# A minibinder for a CENP-V/GFA domain

A tryptophan in a loop near the end of the chain marks this site on the target, a CENP-V/GFA domain-containing protein from Burkholderiales. Facing it is a three-helix minibinder of 64 residues. All structures and outcomes here are computed predictions, and none has been measured.

Target: MTAAFHGSCHCAAVRFRCELEVQQPTSRCNCSICRKSRFWKTLVAGDRFTLLQGRQALAEYRFGSRRIAHMFCRHCGVKVYGHSGAEAFGQEFYAVNLACLDDVRDEDLAALPLAYEDGRHDDWASAPAVTCIL

Starting binder: GMSDEELIRLLLQAIRENKNKKLSRRVRRQVEEAEREAKEKEDSREIRRFLYRLITALIFHDDR

The two are predicted to dock like this:
Amino acid sequence: MTAAFHGSCHCAAVRFRCELEVQQPTSRCNCSICRKSRFWKTLVAGDRFTLLQGRQALAEYRFGSRRIAHMFCRHCGVKVYGHSGAEAFGQEFYAVNLACLDDVRDEDLAALPLAYEDGRHDDWASAPAVTCIL
Amino acid sequence: GMSDEELIRLLLQAIRENKNKKLSRRVRRQVEEAEREAKEKEDSREIRRFLYRLITALIFHDDR
Repeated sequence: MTAAFHGSCHCAAVRFRCELEVQQPTSRCNCSICRKSRFWKTLVAGDRFTLLQGRQALAEYRFGSRRIAHMFCRHCGVKVYGHSGAEAFGQEFYAVNLACLDDVRDEDLAALPLAYEDGRHDDWASAPAVTCIL
Repeated sequence: GMSDEELIRLLLQAIRENKNKKLSRRVRRQVEEAEREAKEKEDSREIRRFLYRLITALIFHDDR
């Protein structure tokens, strides 16, 4: 069971739509990029995500293997999503910034499952010791 | 949502696409450990959430 949601950056130059499950898993990670972005994210397959406007307003950042595109609005600076193209895994994936959703109640977002991840140590089974800063 | 079969297929594909990475080997061990723990507790929802995290890590984790 899924429902459609709409999201945007702060200045609204970038807008998107995605489909999320009723109990969509969410996470916050202490890896370098996620910690600096305060990135509350969820994984969405490519057929469940649509960029509605603002492709030319997006700035792309890549590092490390450069496989992942971290997408920010060039005008307001908000990270909107991460993108993994189909060449890596045979299909596209998006890591959507849940803070960008516009048509969801705060209480419904807060009720979603949240996992803290220790990506800094490549440990996905246990939460890191410090989570309040993520 | 995504069924258990779809999650397992996606995880195996993601591991295969990361064929030379030590991350994939570590992730495999974590999957095996989580599967054993979840079967002892018999909570398939916890297993699915853990697999979702691992798949996300394989796709979107680039460094420490």

Each design makes replacements in the baseline, the best binder so far, and is compared with it.

## Arg49→Lys, Ile55→Met, Arg64→Glu

Q: What follows from Arg49→Lys and Ile55→Met in helix 3, with Arg64→Glu at the tail?

A: The design comes out level in the prediction, so the baseline stays. Lys49 keeps target Pro113 and adds Pro25. Met55 rests on target Leu43 and Glu64 hydrogen-bonds to target Ser32, both only grazed before. Contacts lost from the binder's first helix may offset these gains.

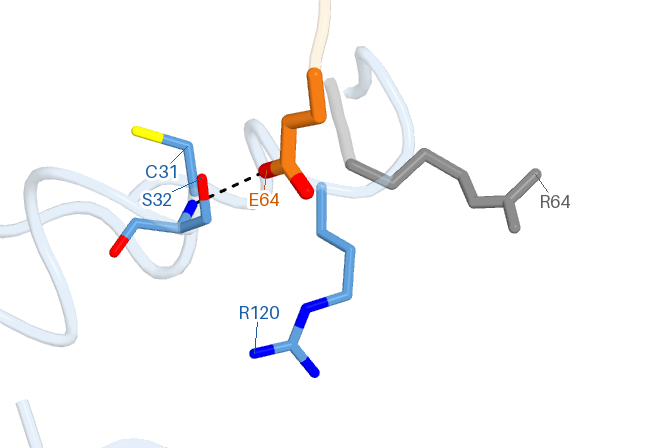
Arg64→Glu near target Cys31, Ser32 and Arg120, with the old side chain gray, the new one orange and target residues blue. These views use one predicted model apiece and draw its polar contacts as dashes; only those that persist from model to model count as bonds in the text.

## Gly1→Ser

Q: Does Gly1→Ser at the binder's N-terminus matter?

A: The prediction is about even, and glycine stays. Glycine brushes target Met1 and Glu21, while serine only brushes target Arg48.

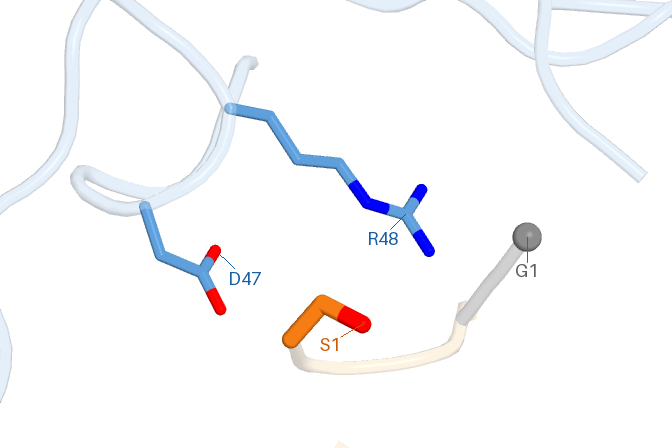
Gly1→Ser near target Asp47 and Arg48.

## Ile55→Leu

Q: How does Ile55→Leu in helix 3 fare?

A: It comes out ahead in the prediction and becomes the baseline. Leucine settles against target Leu43, which isoleucine only grazed. Binder Thr56 joins it there, and binder Arg53 gains a salt bridge to target Glu117. Methionine also reached Leu43 without benefit, so leucine's particular shape may be what counts.

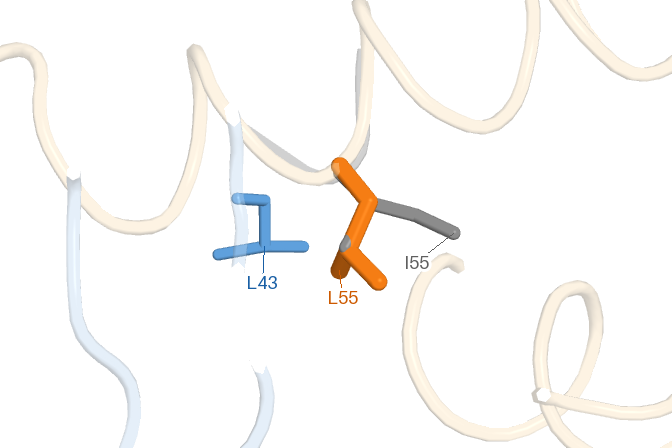
Ile55→Leu beside target Leu43.

## Leu23→Lys, Leu55→Ile, Phe60→Asn

Q: What about Leu23→Lys in helix 2, with Leu55→Ile and Phe60→Asn in helix 3?

A: This design comes out far behind in the prediction and is dropped. Phe60 fills a pocket lined by target Leu43, Ile68, Gly82 to Ser84 and Phe93 to Ala95, whereas small, polar asparagine reaches only Ile68. Lys23 adds a salt bridge to target Asp122, and Ile55 touches target Leu43, Phe89 and Phe93. The vacated pocket is the likeliest cause, though it is not tested alone.

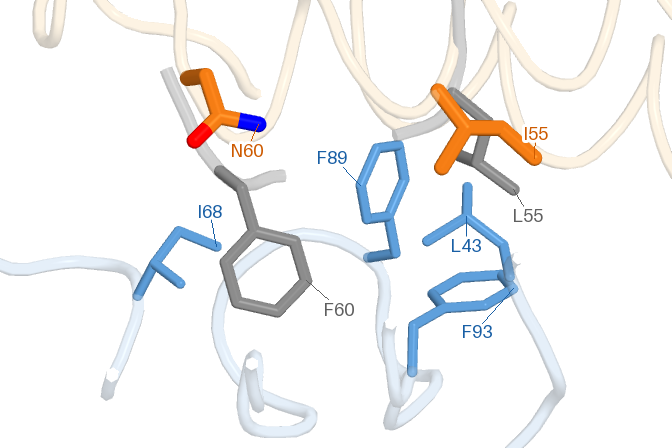
Phe60→Asn and Leu55→Ile among target Leu43, Ile68, Phe89 and Phe93.

## Ile59→Thr

Q: What does Ile59→Thr do near the end of helix 3?

A: It puts the design far behind in the prediction, so isoleucine stays. Threonine keeps the backbone hydrogen bond to target Arg67 and still meets Phe89 and Phe93, but loses Leu43. This greasy patch probably suits a larger, wholly nonpolar side chain.

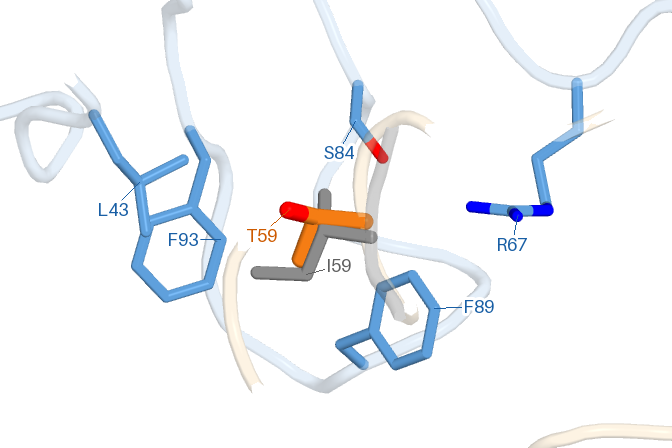
Ile59→Thr with target Leu43, Arg67, Phe89 and Phe93.

## Asp62→Lys

Q: How does the charge reversal Asp62→Lys in the tail turn out?

A: The design comes out behind in the prediction and is set aside. Aspartate lies along target Phe63 to Ser65, hydrogen-bonding to the serine's backbone and side chain. Lysine gives up those bonds and brings a positive charge near target Arg67, which likely repels it.

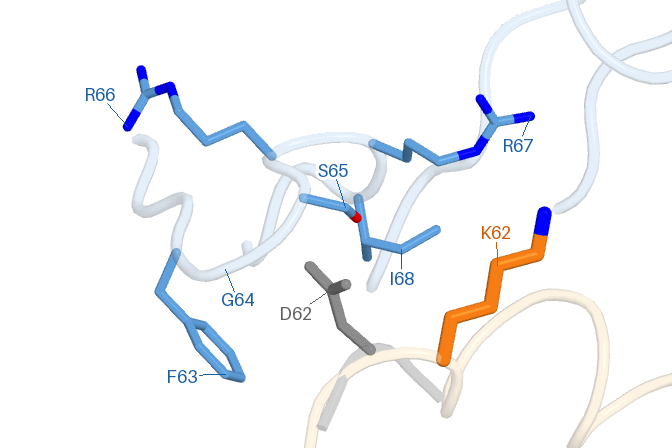
Asp62→Lys beside target residues Phe63 to Ile68.

## Leu58→Tyr, Phe60→Tyr

Q: What comes of Leu58→Tyr and Phe60→Tyr in helix 3?

A: The pair comes out far behind in the prediction and is not kept. Leu58 hardly touched the target, while Tyr58 meets its Phe89. Tyr60 loses most of the pocket, touching only target Lys41 and Ile68. Its hydroxyl may be hard to bury, although Tyr58 could share the blame.

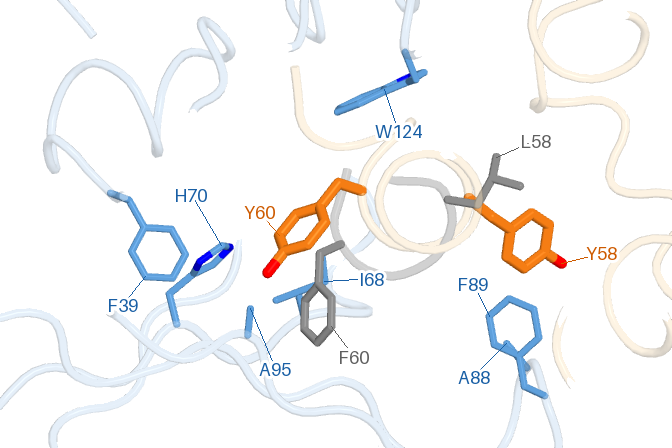
Phe60→Tyr and Leu58→Tyr with target Ile68, Phe89 and Ala95.

## Gln13→Trp, Leu54→Trp, Ile59→Gln

Q: Where do Gln13→Trp in helix 1 and Leu54→Trp and Ile59→Gln in helix 3 lead?

A: The design lands far behind in the prediction, and the baseline holds. Previously Gln13 lay on target Phe89, Leu54 on target Trp124, and Ile59 on the greasy patch. The new binder cannot be placed reliably, so crowding or lost nonpolar contact remains a guess.

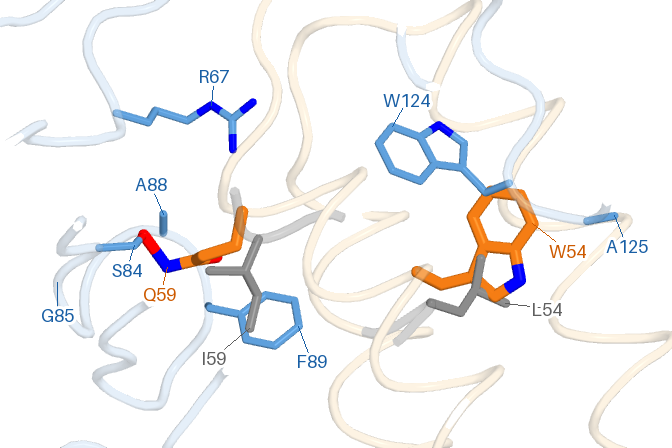
Ile59→Gln and Leu54→Trp with target Arg67, Phe89 and Trp124.

## Asn20→Ile, Phe50→His, Leu58→Val

Q: What happens with Asn20→Ile in the loop after helix 1, plus Phe50→His and Leu58→Val in helix 3?

A: Together they come out far behind in the prediction and are discarded. Phe50 spans target Trp124 and Ala125, but the more polar histidine keeps only Ala125. Val58 gains target Phe89, and position 20 stays at the fringe. Reduced cover of the tryptophan may contribute, but the effects cannot be separated.

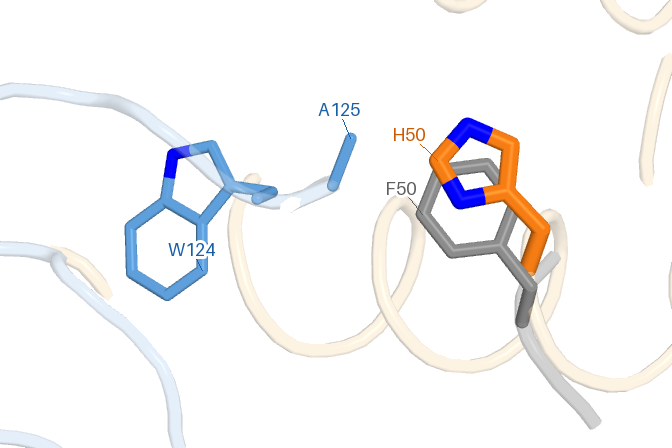
Phe50→His beside target Trp124 and Ala125.

## Leu55→His, Ala57→Glu

Q: How does helix 3 take Leu55→His and Ala57→Glu?

A: The design comes out far behind in the prediction, leaving the baseline unchanged. Leu55 sat against target Leu43 and Ala57 against target Trp124. Polar or charged groups plausibly suit those surfaces poorly, but there is no dependable new arrangement to inspect.

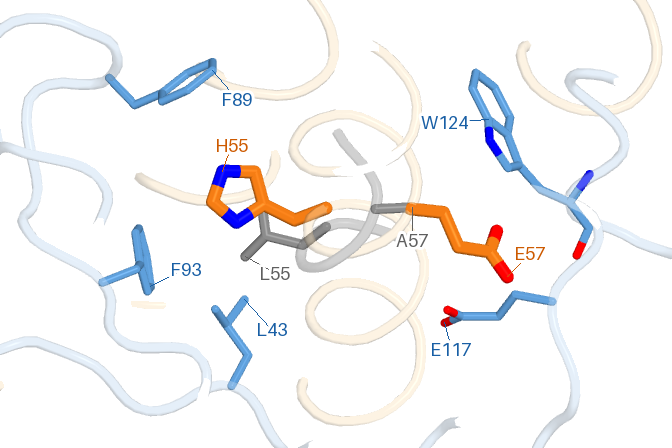
Ala57→Glu and Leu55→His with target Leu43, Glu117 and Trp124.

## Arg48→Ala, Tyr52→Glu, Leu55→Tyr

Q: What is the effect of Arg48→Ala, Tyr52→Glu and Leu55→Tyr along helix 3?

A: In the prediction they come out far behind, and none is kept. Ala48 loses the salt bridge to target Glu21. Tyr52 hydrogen-bonded to target Gln24 and the Leu43 backbone while resting on Pro25 and Leu43; glutamate makes no lasting contact. Tyr55 trades target Leu43 for Phe89. Any of these losses could matter.

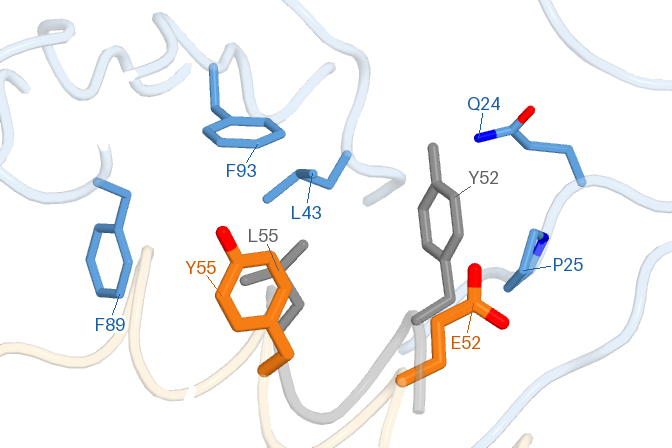
Tyr52→Glu and Leu55→Tyr with target Gln24, Pro25, Leu43 and Phe89.

## Asn20→Gln

Q: Does Asn20→Gln, in the loop after helix 1, make a difference?

A: It comes out behind in the prediction, so asparagine stays. Asparagine only skims target Asp122, and glutamine has no stable partner on the target. The contacts do not explain this result.

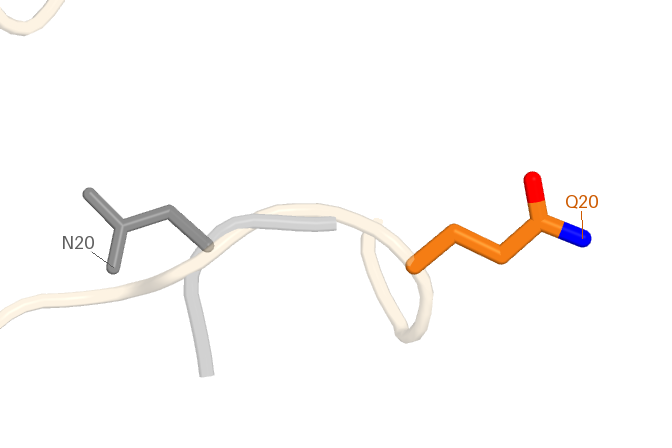
Asn20→Gln, with no target residue near enough to draw.

## Gly1→Asn

Q: How does Gly1→Asn at the N-terminus compare?

A: It finishes level in the prediction and is not adopted. Unlike glycine, asparagine lies firmly against target Met1 and Glu21 and hydrogen-bonds to the Met1 backbone. Contacts at a presumably mobile chain end may be worth little.

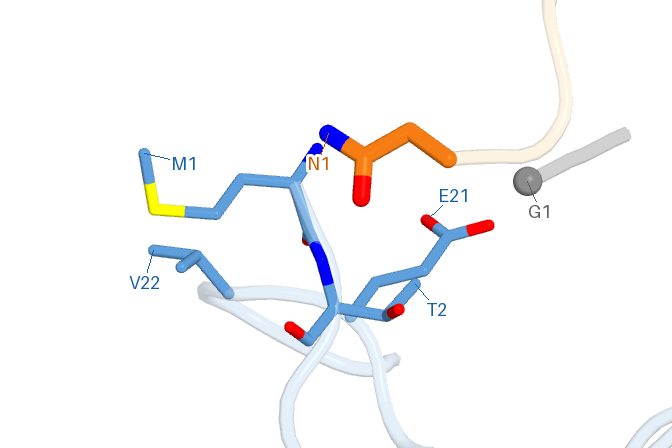
Gly1→Asn near target Met1, Thr2 and Glu21.

## Arg26→Phe

Q: What does Arg26→Phe in helix 2 change?

A: The prediction is essentially tied, and arginine remains. Its hydrogen bonds to the backbone of target His121 and Asp122 give way to ring packing on Trp124 and Ala125, apparently an even exchange.

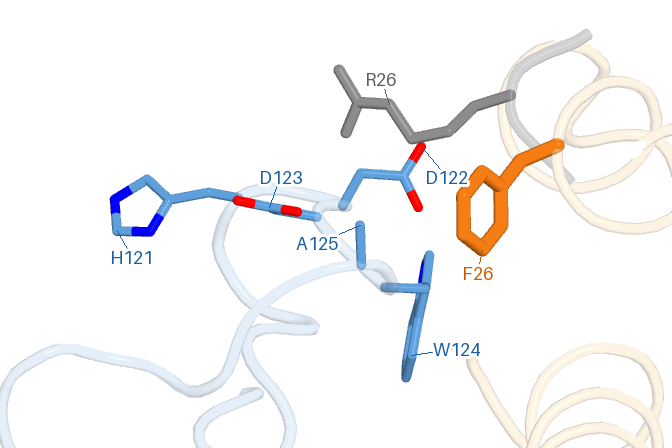
Arg26→Phe beside target residues His121 to Ala125.

## Glu17→Gln, Leu23→Phe, Val27→Met

Q: What about Glu17→Gln in helix 1, with Leu23→Phe and Val27→Met in helix 2?

A: The design comes out ahead in the prediction, and all three enter the baseline. Glu17 only grazed target Ala88; neutral Gln17, able to donate a hydrogen bond, bonds to that backbone and leans on Phe89. The larger Phe23 keeps target Asp122 and adds Trp124. Position 27 has no lasting target contact either way. No single replacement can be credited.

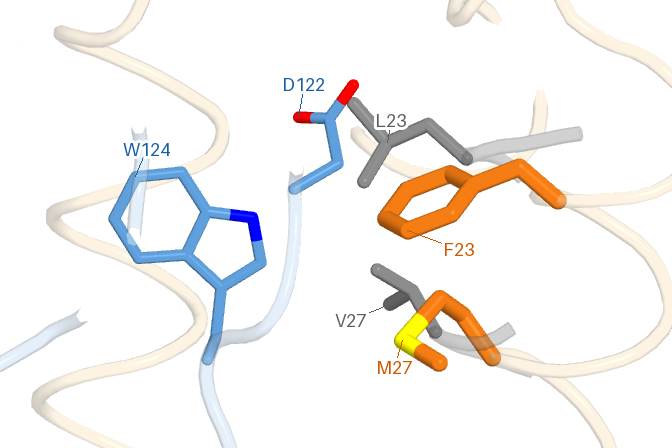
Leu23→Phe and Val27→Met with target Asp122 and Trp124.

## Gln30→Met, Arg49→Gln

Q: How do Gln30→Met in helix 2 and Arg49→Gln in helix 3 fare?

A: They come out ahead in the prediction and are carried forward. Met30 reaches target Ala125, where glutamine made no lasting contact. Gln49 stays on target Pro25 and Pro113 but loses arginine's hydrogen bond to Gln23. The new nonpolar contact may help, though neither replacement is tried alone.

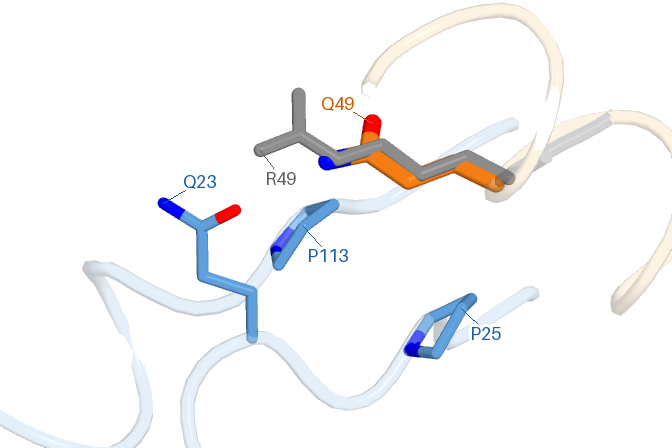
Arg49→Gln with target Gln23, Pro25 and Pro113.

## What this target wants

The best design carries Glu17→Gln, Leu23→Phe, Val27→Met, Gln30→Met, Arg49→Gln and Ile55→Leu. It comes out far ahead of the start in the prediction, with a confidently modelled interface.

Final binder: GMSDEELIRLLLQAIRQNKNKKFSRRMRRMVEEAEREAKEKEDSREIRQFLYRLLTALIFHDDR

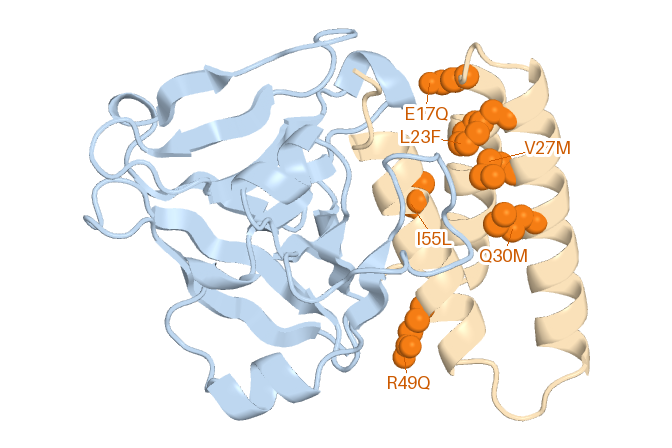
The final complex, with the target pale blue, the binder pale orange and side chains that differ from the start as orange spheres.

The predictions favor a nonpolar core on binder helix 3: Phe60 in the pocket, Ile59 across target Leu43, Phe89 and Phe93, and Leu55 against Leu43. Around it, the binder's Tyr52 and Asp62 supply hydrogen bonds, and its Arg48 and Arg53 pair with target glutamates. Single replacements support the choices at 55, 59 and 62; the others rest on contacts or combined changes.

At the edges, the predictions favor nonpolar cover for target Trp124 and Ala125, from binder Phe23, Met30, Leu54 and Ala57, along with a neutral Gln17 beside target Phe89. They argue against polar groups in the core, a positive charge at binder position 62 and disturbing binder Asn20, and they show no reward for extra contacts at the binder's N-terminus.